The binder covered a largely hydrophobic surface, formed by several helices and their neighboring loops and dotted with charged side chains. The target was a methionyl/leucyl tRNA synthetase domain-containing protein from a Candidatus Levybacteria bacterium, and the binder was a 71-residue minibinder. All structures and binding effects described here were computed, and none was measured in a laboratory.

Target sequence: MIDGQKMSKSLGNVISPQQLIDLFGVDGARYLIARSFPSENDSDVGIERFKEKYNADLANNLGNLLSRVCKLGEGLTVEEEKFEIEKKYIELIDNLKFDEAIGWVFENYVDKSNNRLNEVAPWKLEADDAKRIEVLTECAQNLKRAAIYLQAVMPGTSENILKQLDGKIRALAGGLFPRI

Starting binder, the initial parent sequence: SSRVERAFARALRRRSIRLAAAIIVASIFFDDDEAKEYVREFEGVDPDSPIEVLLEILRDYIRPFLRRRRR

Computed backbone of the complex, before any changes:
């Protein structure tokens, strides 16, 4: 008890498993943990760093991309795609580089889709414009690819994305990741 | 589960940040029965070495989702 006083100050930033789930949801908690390894973080599992990461990666990036694609592209056909997980991802996982592996997925499928949306600006185009349809279905396919990669880490999120985009882009009732 | 939470509290009292982190991973990624097994295993090893065991367990959890690894 007395021995823990200095440690409790050092460990006051350590978030418990239940706190993680309560704040970020099960999938959010799993994401944040997987992105923390291998750890180099002196603040470790600090709650403020986790909030920043959750909002940046999940709420404002992945979640926002899905919301924009579903809002603008509702009803558009999404063709079936046979997709194989790339060797690069498998190598990163096999070498225990989980942070880098997930970062690679975001860079190649989520960030690139956001860039494509900004380039084409489909919200400025008519709903039947060929470029609008092309970029929205392209982003939908990229979201499905990202979901396949993220299945082990965020299985509920992966399932929801795949259902939203199976065969066509469907309306999304609410954001997958509320801002915290 | 309360057993995992008590193990987490014990890890903090023992000043083992690495053991605490390993217990967090076990509780978040695995069901209660598996998490209890991993927590028991983690507490039986050197408190400063759980991170390597944790990373291998996480890899082995993820690998079945990679089709080329299912054989």
């Amino acid at each position: 008890m007395i021995d823990g006083q200095k440690m409790s100050k050092s460990l006051g930033n350590v978030i418990s498993p239940q706190q993680l789930i309560d704040l970020f949801g099960v999938d959010g908690a799993r994401y944040l943990i997987a992105r923390s390894f291998p750890s180099e973080n002196d603040s470790d599992v600090g709650i403020e760093r986790f909030k920043e990461k959750y909002n940046a990666d999940l709420a404002n990036n992945l979640g926002n991309l899905l919301s924009r694609v579903c809002k603008l592209g509702e009803g558009l056909t999404v063709e079936e795609e046979k997709f194989e997980i790339e060797k690069k991802y498998i190598e990163l996982i096999d070498n225990l580089k989980f942070d880098e592996a997930i970062g690679w997925v975001f860079e190649n499928y989520v960030d690139k889709s956001n860039n494509r949306l900004n380039e084409v600006a489909p919200w400025k185009l008519e709903a039947d414009d060929a470029k609008r349809i092309e970029v929205l279905t392209e982003c939908a396919q990229n979201l499905k690819r990202a979901a396949i990669y993220l299945q082990a880490v965020m299985p509920g999120t992966s399932e929801n994305i795949l259902k939203q985009l199976d065969g066509k882009i469907r309306a999304l009732a609410g954001g997958l990741f509320p801002r915290i | 589960s309360s057993r995992v939470e008590r193990a987490f509290a014990r890890a903090l009292r023992r000043r083992s940040i690495r053991l605490a982190a390993a217990i967090i991973v076990a509780s978040i990624f695995f069901d209660d029965d598996e998490a209890k097994e991993y927590v028991r295993e983690f507490e039986g090893v050197d408190p400063d070495s759980p991170i390597e065991v944790l990373l291998e367990i996480l890899r082995d959890y993820i690998r079945p989702f990679l089709r080329r690894r299912r054989r």

The first step made the binder edits I17V and I24F in helix 2, where I17 had touched target L11 and I24 had rested on target P17 and I33. Predicted binding was far weaker, with no reliable pose. A rigid ring may have been too bulky at position 24, although I17V could also have mattered.

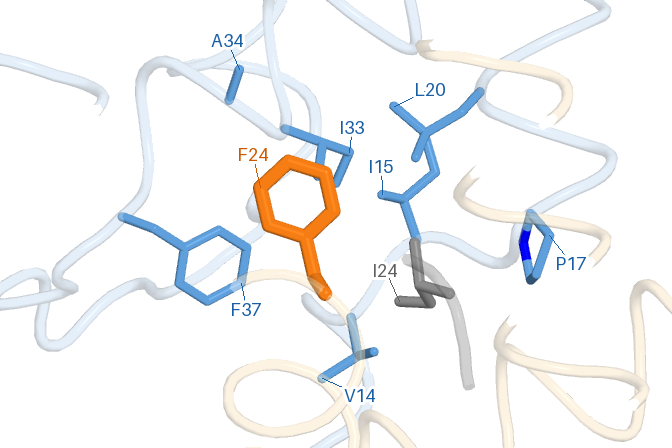
I24F overlaid on the earlier pose near target P17 and I33, with the old side chain gray, the new one orange and target residues blue. Only one of the repeated predictions is pictured each time, with dashes for its possible hydrogen bonds; the description keeps to bonds found in a majority of the models.

Step two paired F8Y, in helix 1, with I24M. F8 had lain against target V14, S16 and P17, and I24 against target P17 and I33. The predicted effect was positive, and this became the parent sequence. Y8 hydrogen-bonded to the backbone of target I15, while M24 added contacts with target I15 and S16. The new hydroxyl and the flexible methionine probably suited this loop.

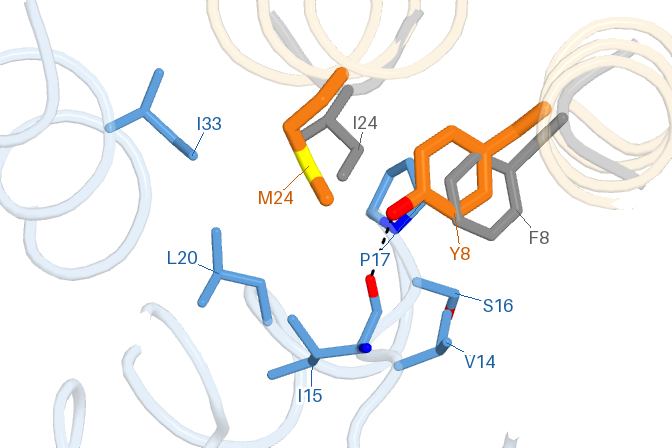
F8Y and I24M beside target I15, S16, P17 and I33.

Next came E5G and F29I. E5, in helix 1, had hydrogen-bonded to the backbone of target Q18. F29, in helix 2, had packed against target R30 and I33, with a backbone hydrogen bond to that arginine. Predicted affinity was much lower, and no dependable pose emerged. Losing either the carboxylate or the ring could have been responsible.

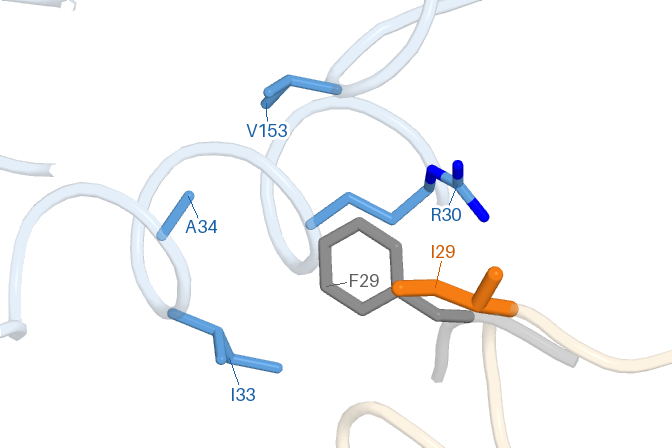
F29I near target R30, I33 and V153.

Step four made L55F and R63L in helix 4. L55 had touched target F37, L96 and F98, and R63 had formed a salt bridge with target D94. Predicted binding was weaker. F55 also reached target P38, and L63 met target I93, but this packing apparently did not repay the lost salt bridge and the binder's other lost contacts with target F37 and Q18.

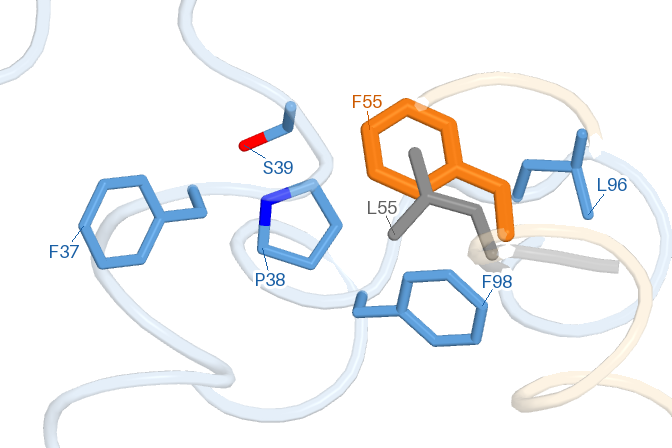
L55F among target F37, P38, L96 and F98.

Step five tried I51L and F65V, also in helix 4. I51 had contacted target F37, and F65 target Q151 and A152. Predicted affinity was higher, and both edits joined the parent sequence. L51 stayed on target F37, while V65 had no lasting contact. The ring at 65 seemed dispensable, but the contacts did not explain the gain.

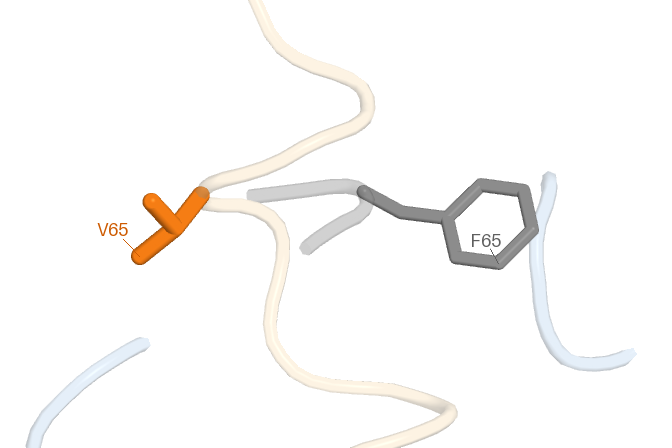
F65V, with the old binder overlaid on the new pose and no target residue close enough to draw.

In step six, L12V shortened a helix 1 residue touching target L11 and V14, and F30L changed a loop residue without a steady partner. The predicted effect was strongly negative. V12 met only target G12, and L30 remained unengaged. Shorter reach, or a changed binder loop, may have been the cause.

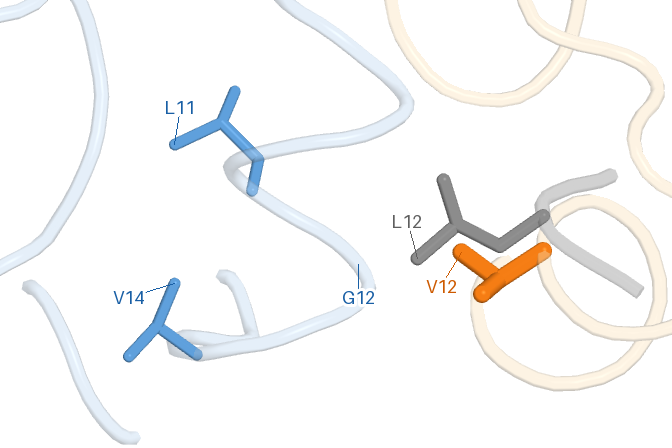
L12V near target L11, G12 and V14.

Step seven combined I28V and F29L in helix 2. I28 had nestled among target P17, L20, I21, A29, R30 and I33, with F29 alongside on the last two. Predicted binding was much weaker, leaving no trustworthy pose. Trimming both neighbors may have left this patch underfilled.

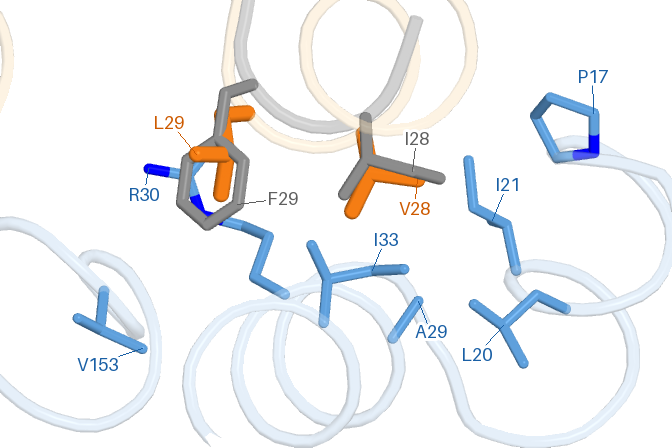
I28V and F29L among target P17, L20, I21, R30 and I33.

Step eight edited the same nestled isoleucine, I28V, along with E52L at a helix 4 position lacking steady contact. Predicted affinity was far lower. V28 kept only target A29, R30 and I33, and L52 grazed target L96. Replacing a charge with a barely used hydrophobic group may have been costly, though the edits were not separated.

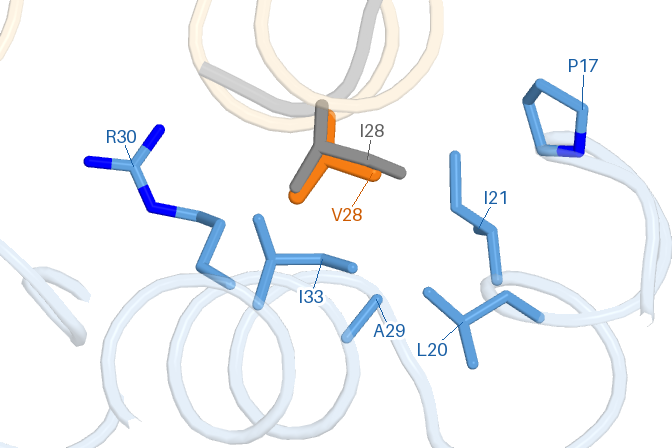
I28V near target P17, A29, R30 and I33.

Step nine joined F29L to R63F, changing the ring on target R30 and I33 and the arginine paired with target D94. The predicted effect was sharply negative, and no pose was convincing. Both the ring and the charge pair could have mattered.

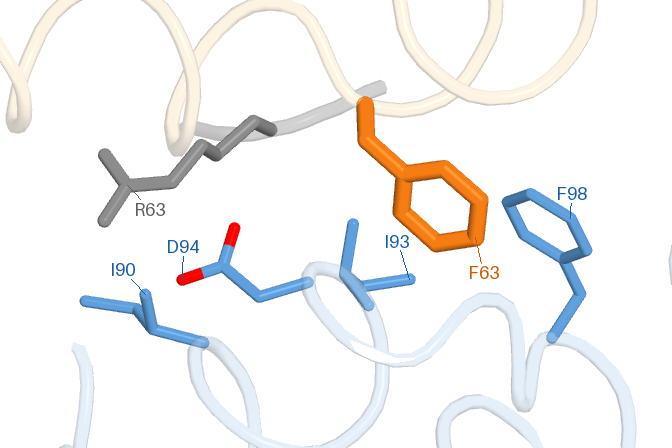
R63F overlaid on the earlier pose near target I93, D94 and F98.

Step ten made R59E and Y61Q in helix 4. R59 had stretched across target I93, D94, L96 and F98, and Y61 had hydrogen-bonded to target R30. Predicted binding was far weaker, without a reliable pose. Glutamate may have repelled target D94, and glutamine may have fallen short of target R30.

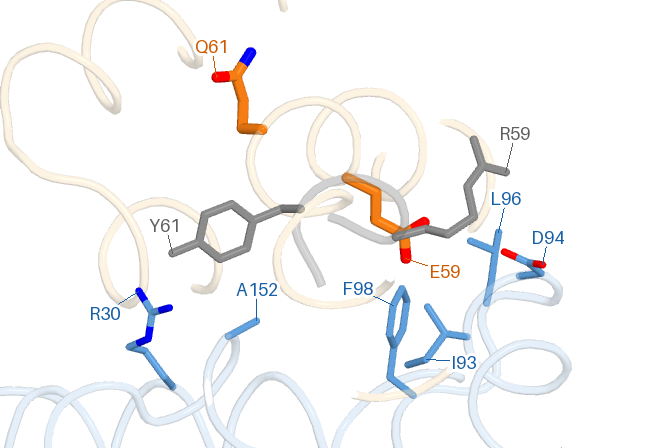
R59E and Y61Q overlaid on the earlier pose near target R30, D94 and F98.

Step eleven brought R18D and A21S to helix 2. R18 had no steady partner, and A21 only brushed target F37. Predicted binding was stronger, and the parent sequence took both edits. S21 now sat against target F37, while D18 stayed unengaged. Closer packing or altered charge might have helped, but the contacts offered little explanation.

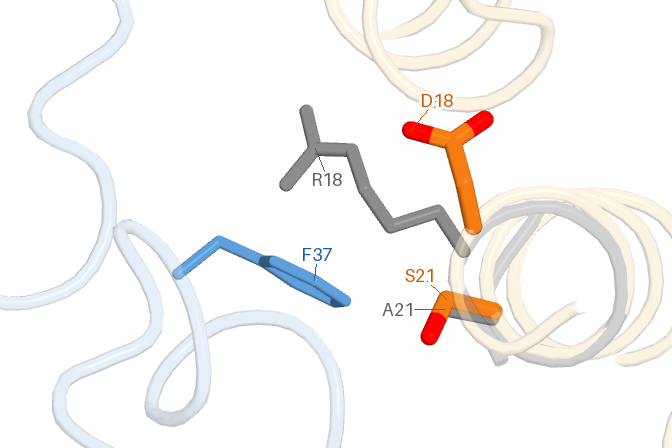
A21S and R18D, with target F37.

Step twelve tried I17E and F29L. I17 by then lacked steady contact, while F29 touched target R30, I33 and V153. Predicted affinity was much lower, with no credible pose. The missing ring was the likelier cause, since it had been directly engaged.

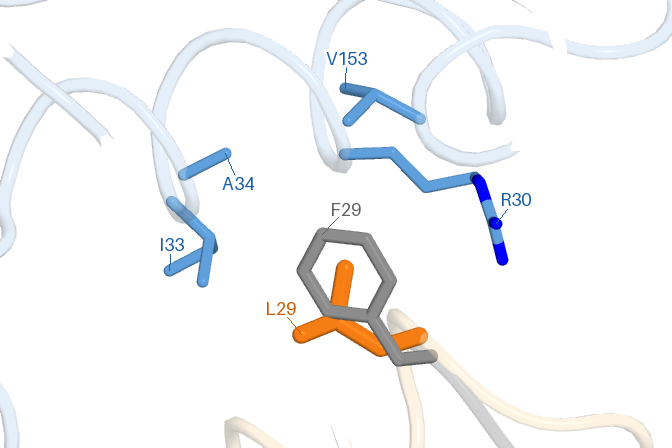
F29L near target R30, I33 and V153.

Step thirteen paired I17E, at that unengaged position, with R63F, at the salt bridge to target D94. The predicted effect was negative. E17 skimmed target K9, and F63 packed against target I93, F98, A152 and V153. Binder F29 and Y61 lost their hydrogen bonds to target R30, suggesting that the new packing came at the expense of polar contacts.

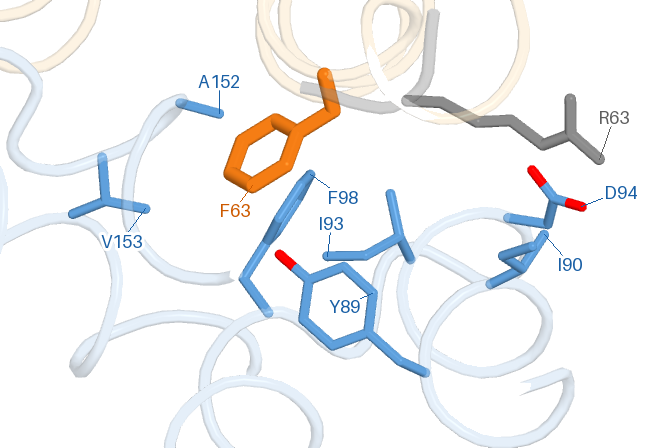
R63F among target I93, D94, F98 and V153.

Step fourteen repeated F29L and R63F on the newer parent sequence, again replacing partners of target R30 and D94. Predicted binding was far weaker, and no dependable pose appeared. The intervening edits apparently could not compensate.

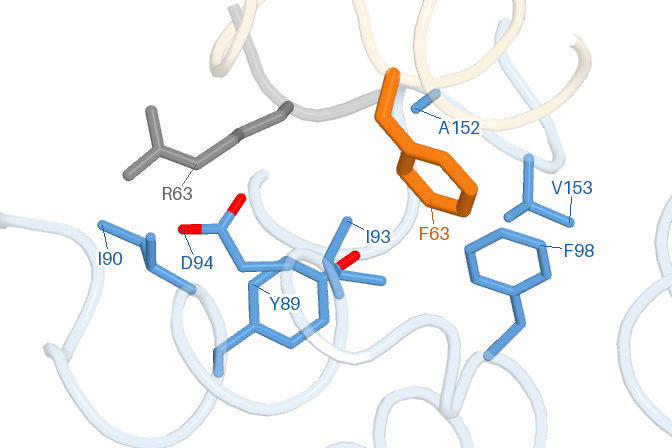
R63F near target I90, I93 and D94.

Step fifteen combined I28V, in the patch between target P17 and I33, with R63F, opposite target D94. The predicted effect was heavily negative, with no convincing pose. Losing the salt bridge, perhaps compounded by thinner packing, was a plausible cause.

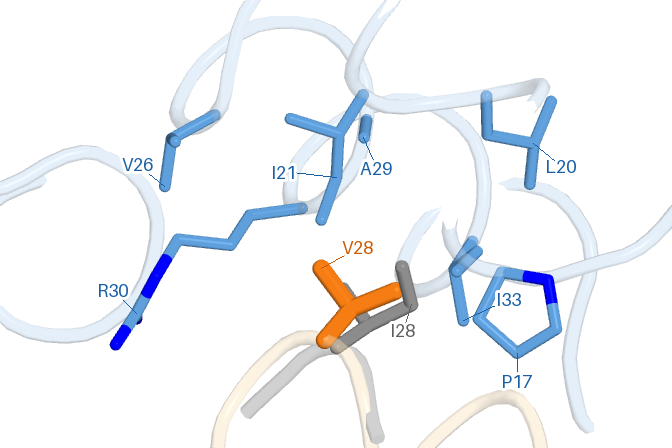
I28V near target L20, I21, A29 and I33.

Step sixteen put I28V, in that same patch, together with P50A, at a helix 4 position without steady contact. Predicted affinity was essentially unchanged, and the parent sequence stayed. V28 gave up target P17, L20 and I21, A50 remained unengaged, and binder R15 reached target M7. Valine could thus be tolerated, suggesting that its earlier results depended on the accompanying edits.

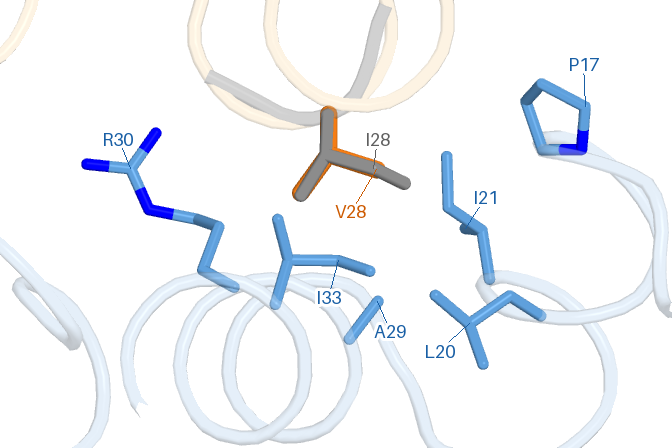
I28V among target P17, L20, I21 and R30.

Step seventeen made I17E and F30L, neither old residue having held a steady contact. Predicted binding was much weaker. E17 touched target K9 and hydrogen-bonded to target N13, L30 found no partner, and binder E5 lost contacts with target S16 and Q18. Both variants carrying F30L had fared poorly, hinting that F30 supported the binder's own structure.

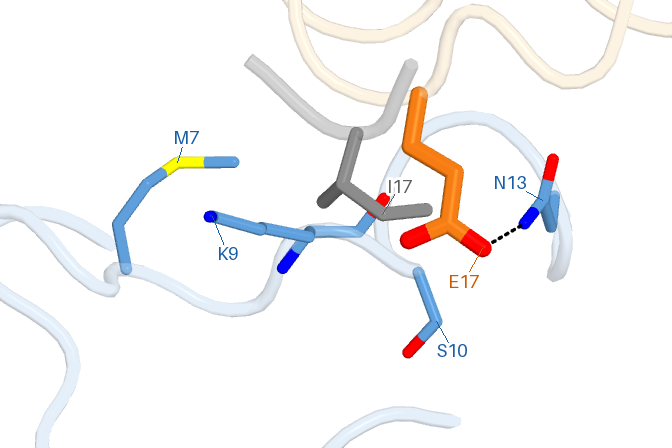
I17E near target K9 and N13.

Step eighteen tried E5D and R15A. E5 had touched target P17 and hydrogen-bonded to target S16 and the Q18 backbone, while R15, in a loop, had no steady partner. Predicted affinity was far lower, and no reliable pose remained. Aspartate, like glycine earlier, probably lacked the necessary reach, though neither edit was tested alone.

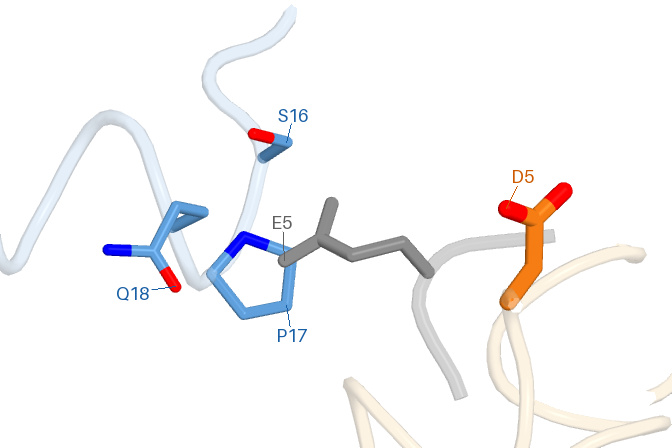
E5D overlaid on the earlier pose near target S16, P17 and Q18.

The best design was the parent sequence from step eleven, carrying F8Y, R18D, A21S, I24M, I51L and F65V. Its predicted binding was far stronger than the starting binder's, and its interface was modelled with confidence.

Final sequence: SSRVERAYARALRRRSIDLASAIMVASIFFDDDEAKEYVREFEGVDPDSPLEVLLEILRDYIRPVLRRRRR

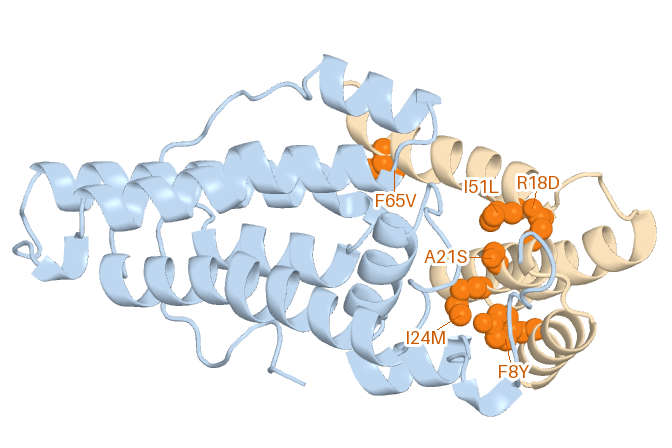
The final complex, with the target pale blue, the binder pale orange and changed side chains as orange spheres.

Although edits always came in pairs, the predictions favored a hydrophobic center with well-placed polar partners. Along target I15 to Q18, they favored a long glutamate at binder position 5, tyrosine at 8 and flexible methionine at 24. Near target R30 and I33, they favored an aliphatic residue at binder position 28, phenylalanine at 29 and a hydrogen-bonding tyrosine at 61. Binder S21, V25, L51 and L55 covered target F37, while binder L58, I62 and L66 covered the patch around target Y89, I93 and F98. Beside target D94, arginines were favored at binder positions 59 and 63.

The changes to avoid, by these predictions, were shortening binder E5, removing the rings of F29 or F30, placing a ring at 24, making 59 acidic, and trading the salt bridge at 63 for hydrophobic packing.